The target was a GTP-binding protein from Hyphomicrobiales.

Target sequence: MITAKIMMLGDIGVGKSSVARRMVFGRFEADYKTTIGVDIMTYEFALSPECDNCPVKLIIWDTDGEFGQRIFDTAYIGGASGAIVVSDATRPTTVTKMNGLVTSFSERFPGRPVRAIVNKIDLAPGIDDATAPGFSDGSVLATSAKTGVGVAELFQSLGIDLWRRAQR

Starting binder sequence: MDARELFRRMLRRFRENEPPTEDEREAFRRLLYRIFKENDEEFREILRRFLKDEDFRLFMILFLIGYIDDDELMERVYRFIRSV

Computed backbone of the complex, before any changes:
Amino acid sequence: MITAKIMMLGDIGVGKSSVARRMVFGRFEADYKTTIGVDIMTYEFALSPECDNCPVKLIIWDTDGEFGQRIFDTAYIGGASGAIVVSDATRPTTVTKMNGLVTSFSERFPGRPVRAIVNKIDLAPGIDDATAPGFSDGSVLATSAKTGVGVAELFQSLGIDLWRRAQR
Amino acid sequence: MDARELFRRMLRRFRENEPPTEDEREAFRRLLYRIFKENDEEFREILRRFLKDEDFRLFMILFLIGYIDDDELMERVYRFIRSV
């Protein structure tokens, strides 16, 4: 079994918690507001047969935008095995911020998986590389927590990178 | 170093934006194991008192993210922080 600590980052309103909740059943602390702006969720799934059906357990630290910025600037972010950075397809400034965070994480932690997602694609069907660089080649994944598009693929692709890293 | 002294030192470092040393991290990790895996009620009550301080609560969350890889311990500590 692979167990990995994953930071979910992104501005308020991009649908971070909804993406996590779409894949996680039975955990209902997303409606609990903490004084520090972070929640923890767990999600267990199996990888495809190509990865030996390896069981994966993600410990997802779901941050609001304020807390995410605070932790990102500290050494504590180095404890994360990977990150998911979420943006909103209808709000271009969140996409720009997402790309900045992805670049910063990748430079600080080479080899740790990071996923860039543009959420709410159901509201932005015409999205392209001009709006979200990396969209057409798949380096940025389109998701809709509302419809479920892209969410299973997100977690599978992240899990595969974690599995490959554990093989080294 | 006793538990109160370690908690005070970690809080002070956090407020001064100083990361804990490797020895301090290991000592604090061991203390968390004693509290939550070995159920040391005395030290748990000391921790509960410190968790009333908002800076210490934030430090504890950051410590879980940065330095705790044991998922059972992580979940137990997080649940305790929220209960305070």

Every structure and effect on binding reported here was computed, not measured.

Trial 1 put glutamate in place of binder Tyr67, which lay against target Tyr76, and glutamine in place of Asp69, which formed a salt bridge with target Lys5. The variant showed a large loss in predicted affinity relative to the start. Glu67 hydrogen-bonded to target Tyr76, but Gln69 had no lasting partner. Losing the charge pair, the aromatic ring or both was probably responsible.

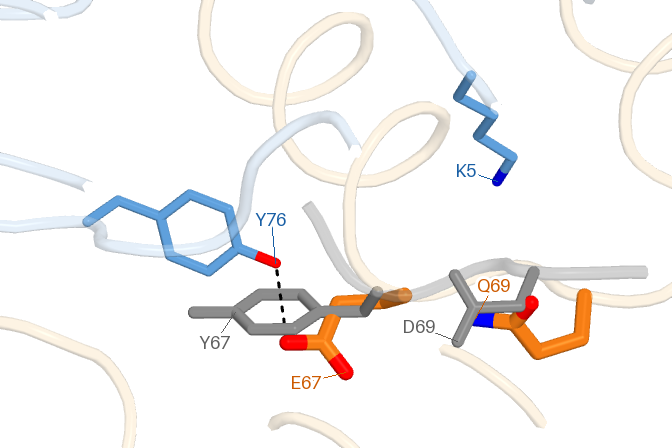
Glutamate in place of Tyr67 and glutamine in place of Asp69 (old side chains gray, new orange), with target Lys5 and Tyr76 (blue). Throughout, dashed lines are the polar contacts of just the one model drawn; a bond that most other predictions lack is treated as absent in the text.

Trial 2 put tyrosine in place of Phe63, which grazed target Tyr76. According to the model, binding was essentially unaffected, and the starting design remained the current lead. The new ring stayed equally peripheral, apparently giving its hydroxyl little to do.

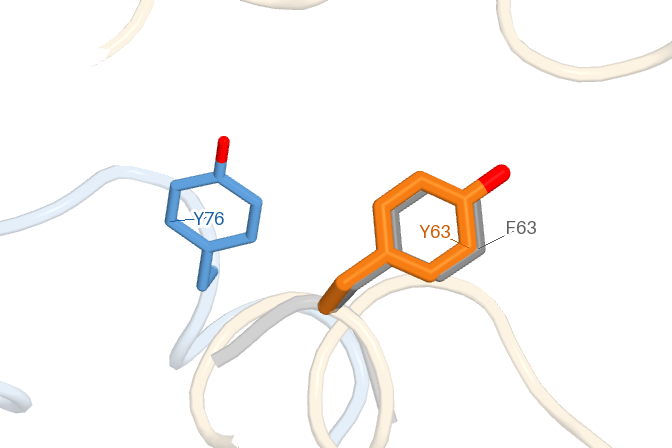
Tyrosine in place of Phe63, with target Tyr76.

Trial 3 put glycine in place of Tyr67, a neighbor of target Tyr76, and threonine in place of Arg82, which paired with target Glu29 and rested on target Tyr32. The mutations severely compromised predicted affinity. No reliable bound arrangement emerged, although glycine plausibly both removed packing and loosened the helix.

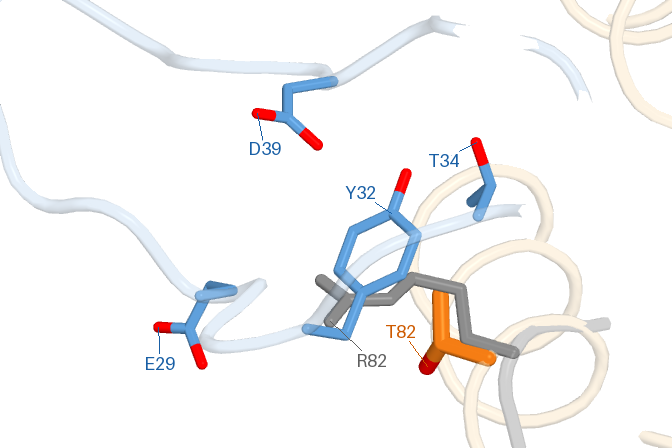
Threonine in place of Arg82, with target Glu29, Tyr32 and Asp39.

Trial 4 put glutamine in place of Glu54, which hydrogen-bonded to target Thr35, and methionine in place of Leu64, which touched target Trp61 and bonded through its backbone to target Lys5. With these mutations, affinity was expected to decrease. Met64 kept both contacts, but Gln54 lost its hydrogen bond and binder Met74 left target Ile40 and Trp61; either loss may have contributed.

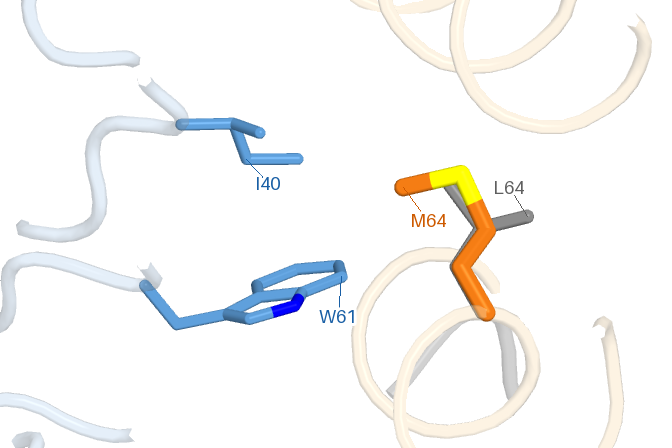
Methionine in place of Leu64, with target Ile40 and Trp61.

Trial 5 put lysine in place of Leu64, beside target Trp61, and valine in place of Ile68; both original residues made backbone hydrogen bonds to target Lys5. Predicted affinity was greatly reduced. The complex could not be modelled reliably, but lysine may have been repelled by that nearby positive charge.

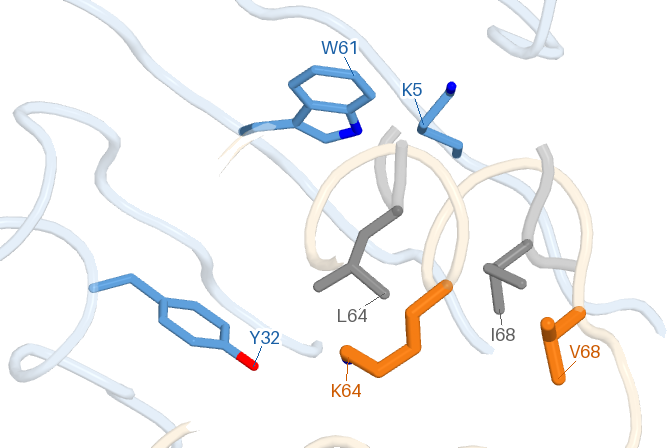
Lysine in place of Leu64 and valine in place of Ile68, with target Lys5 and Trp61.

Trial 6 put threonine in place of Arg57, which had no persistent target contact, and asparagine in place of Arg82, the partner of target Glu29 and Tyr32. The variant registered a large loss in computed affinity. Thr57 remained unengaged, and Asn82 only brushed target Thr34 and Thr35, suggesting that a short, neutral residue could not supply arginine's reach and charge.

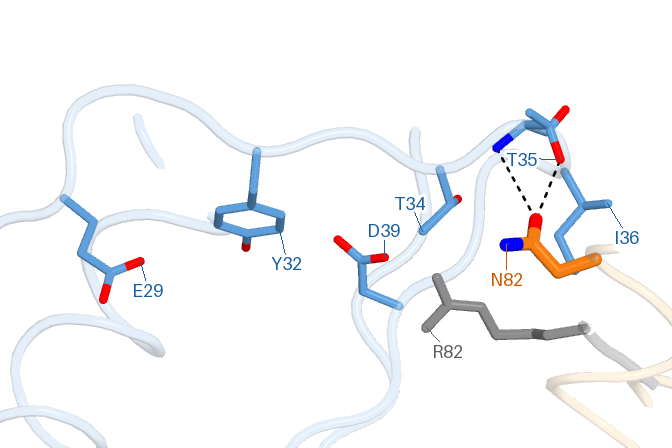
Asparagine in place of Arg82, with target Glu29, Tyr32, Thr34 and Thr35.

Trial 7 put leucine in place of Ile65, which contacted target Met7, Trp61 and Ile71, and lysine in place of Arg82, beside target Glu29 and Tyr32. In the model, binding increased, and this variant became the current lead. Leu65 met target Lys5, Trp61, Tyr76, Ile77 and Ala80. Lys82 stayed on target Tyr32, bonded to the target Lys33 backbone and paired with target Asp39. Better nonpolar fit or the repositioned charge could explain the gain.

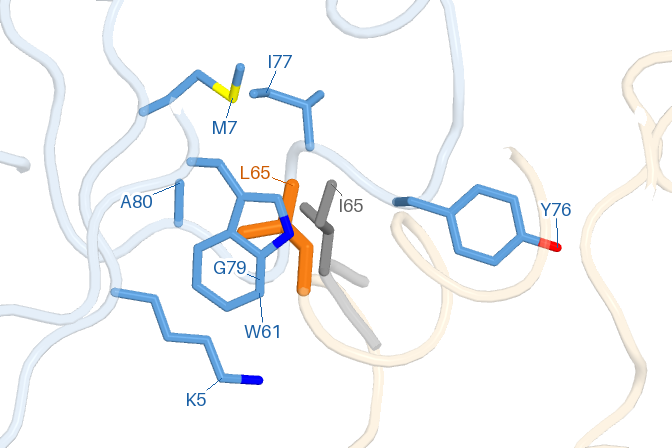
Leucine in place of Ile65, with target Lys5, Trp61, Tyr76, Ile77 and Ala80.

Trial 8 put arginine in place of Tyr67, which leaned on target Tyr76, and leucine in place of Ile68, whose backbone bonded to target Lys5. The mutations sharply compromised predicted affinity. Without a trustworthy bound structure, lost aromatic packing was only a possible cause.

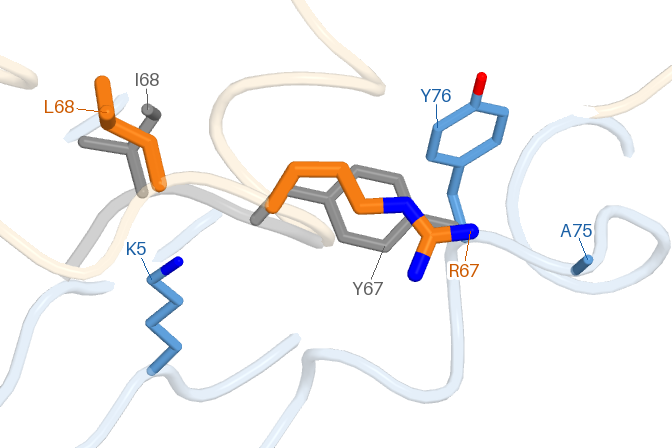
Arginine in place of Tyr67 and leucine in place of Ile68, with target Lys5 and Tyr76.

Trial 9 put leucine in place of Glu75, which touched target Arg27 and Phe28, and glutamate in place of Arg79, which bonded to the target Arg27 backbone. Affinity was expected to stay about the same, and neither mutation was kept. Leu75 reached target Ile40 while Glu79 disengaged, so gains and losses may have balanced.

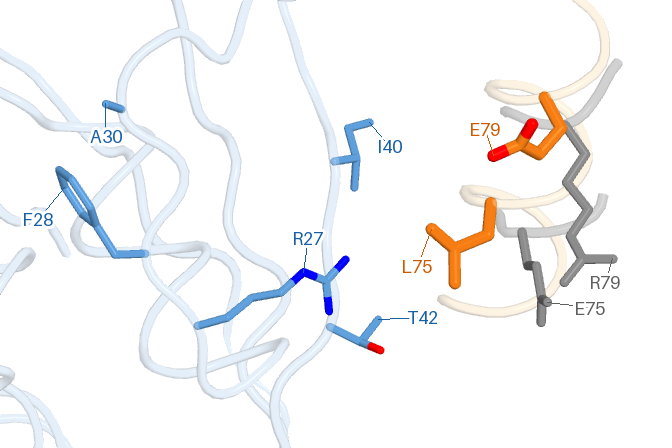
Leucine in place of Glu75 and glutamate in place of Arg79, with target Arg27, Phe28 and Ile40.

Trial 10 put asparagine in place of Leu64, whose only steady contact in the current lead was its backbone bond to target Lys5. Predicted affinity was much reduced. Asn64 kept that bond and touched target Trp61, but binder Ile61 lost its contact with target Ile40 and its backbone bond to target Trp61. Asparagine, polar and a poor helix former, may have unsettled this segment.

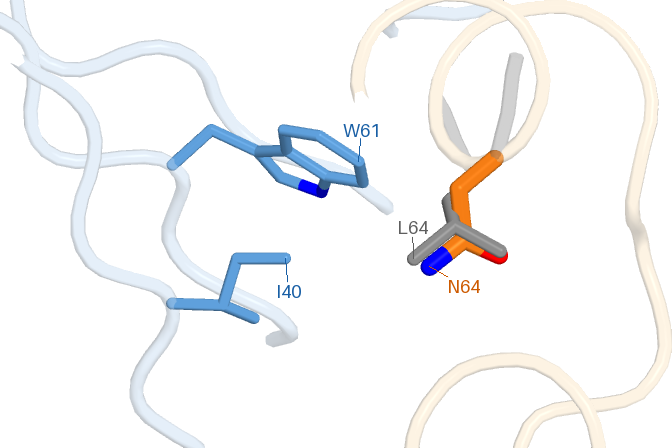
Asparagine in place of Leu64, with target Ile40 and Trp61.

Trial 11 put serine in place of Leu62, which sat against target Ile71 and Tyr76. The variant showed a gain in predicted affinity and became the current lead. Ser62 retained only the tyrosine contact, while binder Leu58 gained target Arg70 and Ile71, and binder Glu54 reached target Phe67. The smaller side chain probably let the neighboring helical turns settle closer.

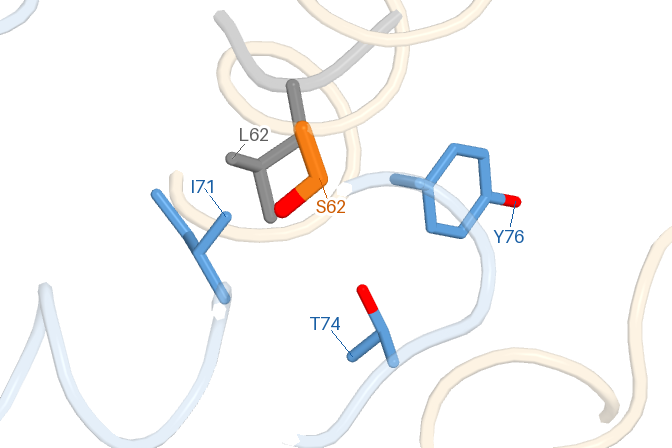
Serine in place of Leu62, with target Ile71, Thr74 and Tyr76.

Trial 12 put arginine in place of Leu65, nestled among target Lys5, Trp61, Ile77 and Ala80, and threonine in place of Ile81, which skimmed target Ile36. According to the model, binding decreased greatly. No dependable complex was obtained; placing a positive charge in a largely nonpolar pocket beside a lysine was a likely cause.

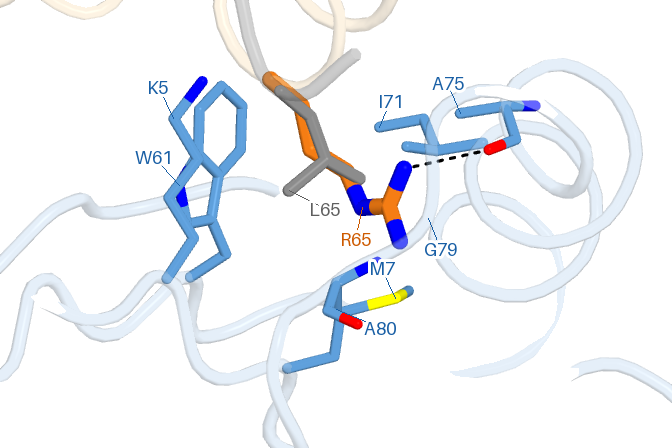
Arginine in place of Leu65, with target Lys5, Met7, Trp61 and Ala80.

Trial 13 put tyrosine in place of Asn17, a loop residue bonded to the target Asp73 backbone, and alanine in place of Gly66, which lightly touched target Lys5, Tyr76 and Gly79. The mutations boosted predicted affinity and were carried into the current lead. Tyr17 lay across target Asp73 and Thr74, and Ala66 met target Tyr76. Added packing at either site, or a steadier helix with alanine, may have helped.

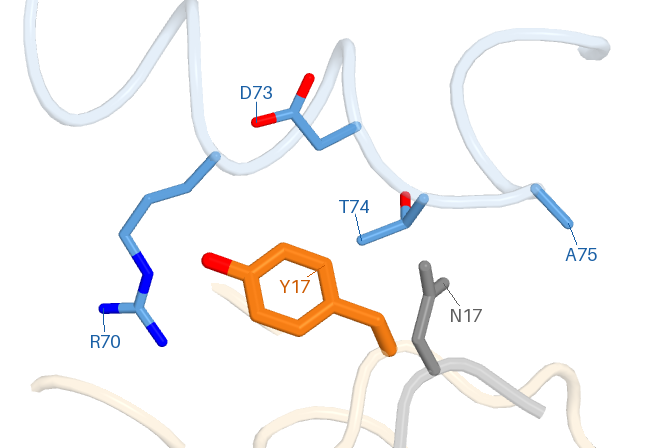
Tyrosine in place of Asn17, with target Asp73 and Thr74.

Trial 14 put phenylalanine in place of Leu65, then contacting target Lys5, Trp61, Gly79 and Ala80, and glutamate in place of Asp69, the salt-bridge partner of target Lys5. Affinity was expected to fall steeply. Phe65 reached further, to target Met7, Ile71, Tyr76 and Ile77, but Glu69 lost the salt bridge. That loss, or displacement by the bulky ring, may have outweighed the extra contact.

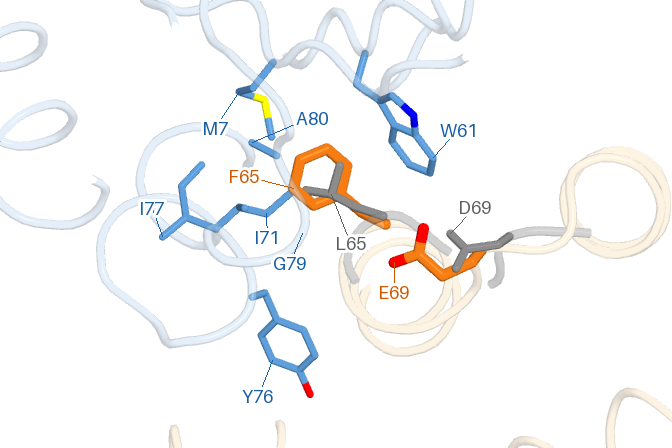
Phenylalanine in place of Leu65 and glutamate in place of Asp69, with target Met7, Trp61, Ile71 and Tyr76.

Trial 15 put tyrosine in place of Glu54, which rested on target Phe67, and methionine in place of Leu65, in the pocket by target Trp61. Predicted affinity was greatly reduced. Tyr54 found no stable partner, and Met65 touched target Met7 and Trp61 but left target Gly79 and Ala80, suggesting poorer fit at one or both sites.

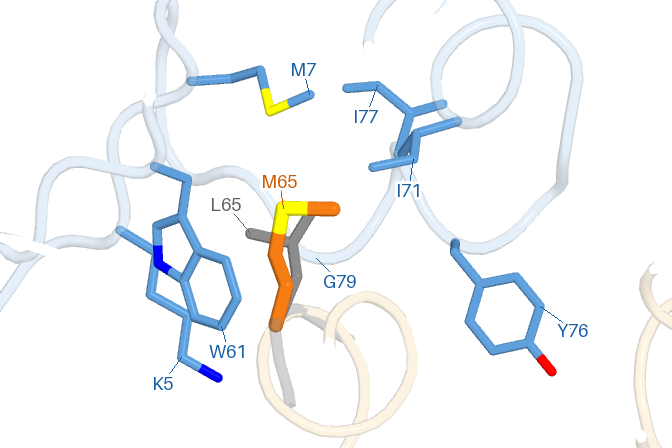
Methionine in place of Leu65, with target Lys5, Met7, Trp61 and Gly79.

Trial 16 put methionine in place of both Leu58, which contacted target Phe67, Arg70 and Ile71, and Ile68, backbone-bonded to target Lys5. The variant showed a loss in computed affinity. Met68 preserved the bond, but Met58 held only target Phe67, perhaps because its unbranched chain covered the patch less well.

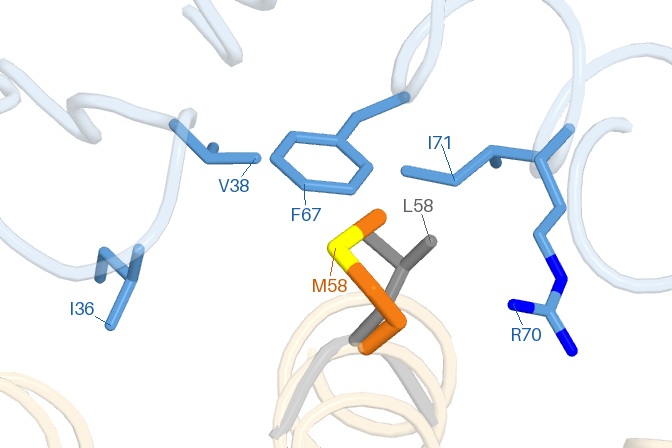
Methionine in place of Leu58, with target Phe67, Arg70 and Ile71.

Trial 17 put leucine in place of Ile61, which lay on target Ile36 and Val38 and bonded through its backbone to target Trp61. Modelled binding decreased. Leu61 kept the nonpolar contacts but lost the hydrogen bond, suggesting that altered branching shifted the helix against the target's sheet.

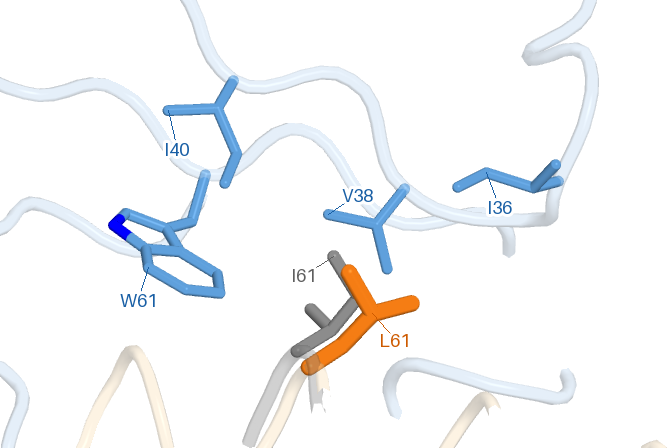
Leucine in place of Ile61, with target Ile36, Val38 and Trp61.

Trial 18 put methionine in place of Leu58, next to target Phe67, Arg70 and Ile71, and threonine in place of Ala66, next to target Tyr76. The mutations severely compromised predicted affinity. Thr66 added a hydrogen bond to the target Tyr76 backbone, but Met58 lost target Ile71 and binder Ile61 lost its bond to target Trp61. Threonine's bulk may have compounded a poorer fit at position 58.

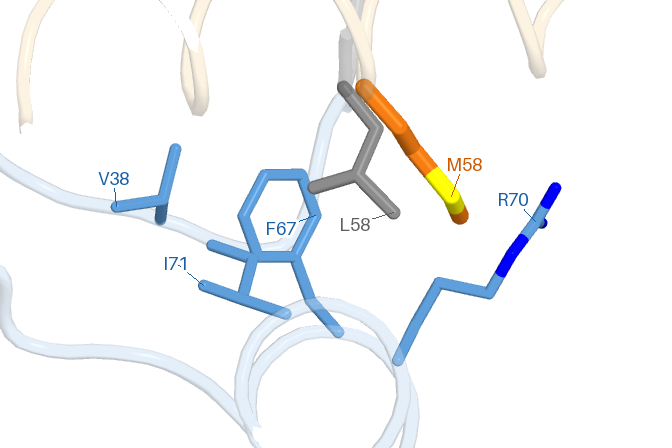
Methionine in place of Leu58, with target Val38, Phe67, Arg70 and Ile71.

The best design came from trial 13 and carried the new residues Tyr17, Ser62, Leu65, Ala66 and Lys82. Its predicted binding was far better than that of the start, and its interface was modelled with confidence.

Final binder sequence: MDARELFRRMLRRFREYEPPTEDEREAFRRLLYRIFKENDEEFREILRRFLKDEDFRLFMISFLLAYIDDDELMERVYRFIKSV

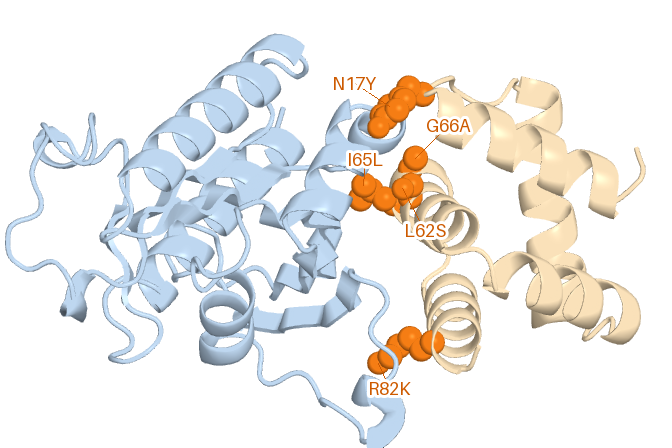
The final complex, with the target pale blue, the binder pale orange and side chains differing from the start as orange spheres.

Overall, the predictions favored a binder helix with closely fitted aliphatic side chains: leucine at 58 against target Phe67, Arg70 and Ile71, isoleucine at 61 against target Ile36 and Val38, and leucines at 64 and 65 near target Lys5 and Trp61. Around target Tyr76, they favored small residues at 62 and 66 and tyrosine at 67, with another tyrosine at 17 covering target Asp73 and Thr74. Target Lys5 was best served by backbone hydrogen bonds and aspartate at 69. A long, positive residue appeared preferable at 82, although it made no steady contact in the final complex.

The predictions disfavored lysine or asparagine at 64, arginine, phenylalanine or methionine at 65, methionine at 58, leucine at 61, and removal of the ring at 67 or the salt bridge at 69. Of these preferences, only those at 61, 62 and 64 had support from single mutations; the rest were inferred from pairs.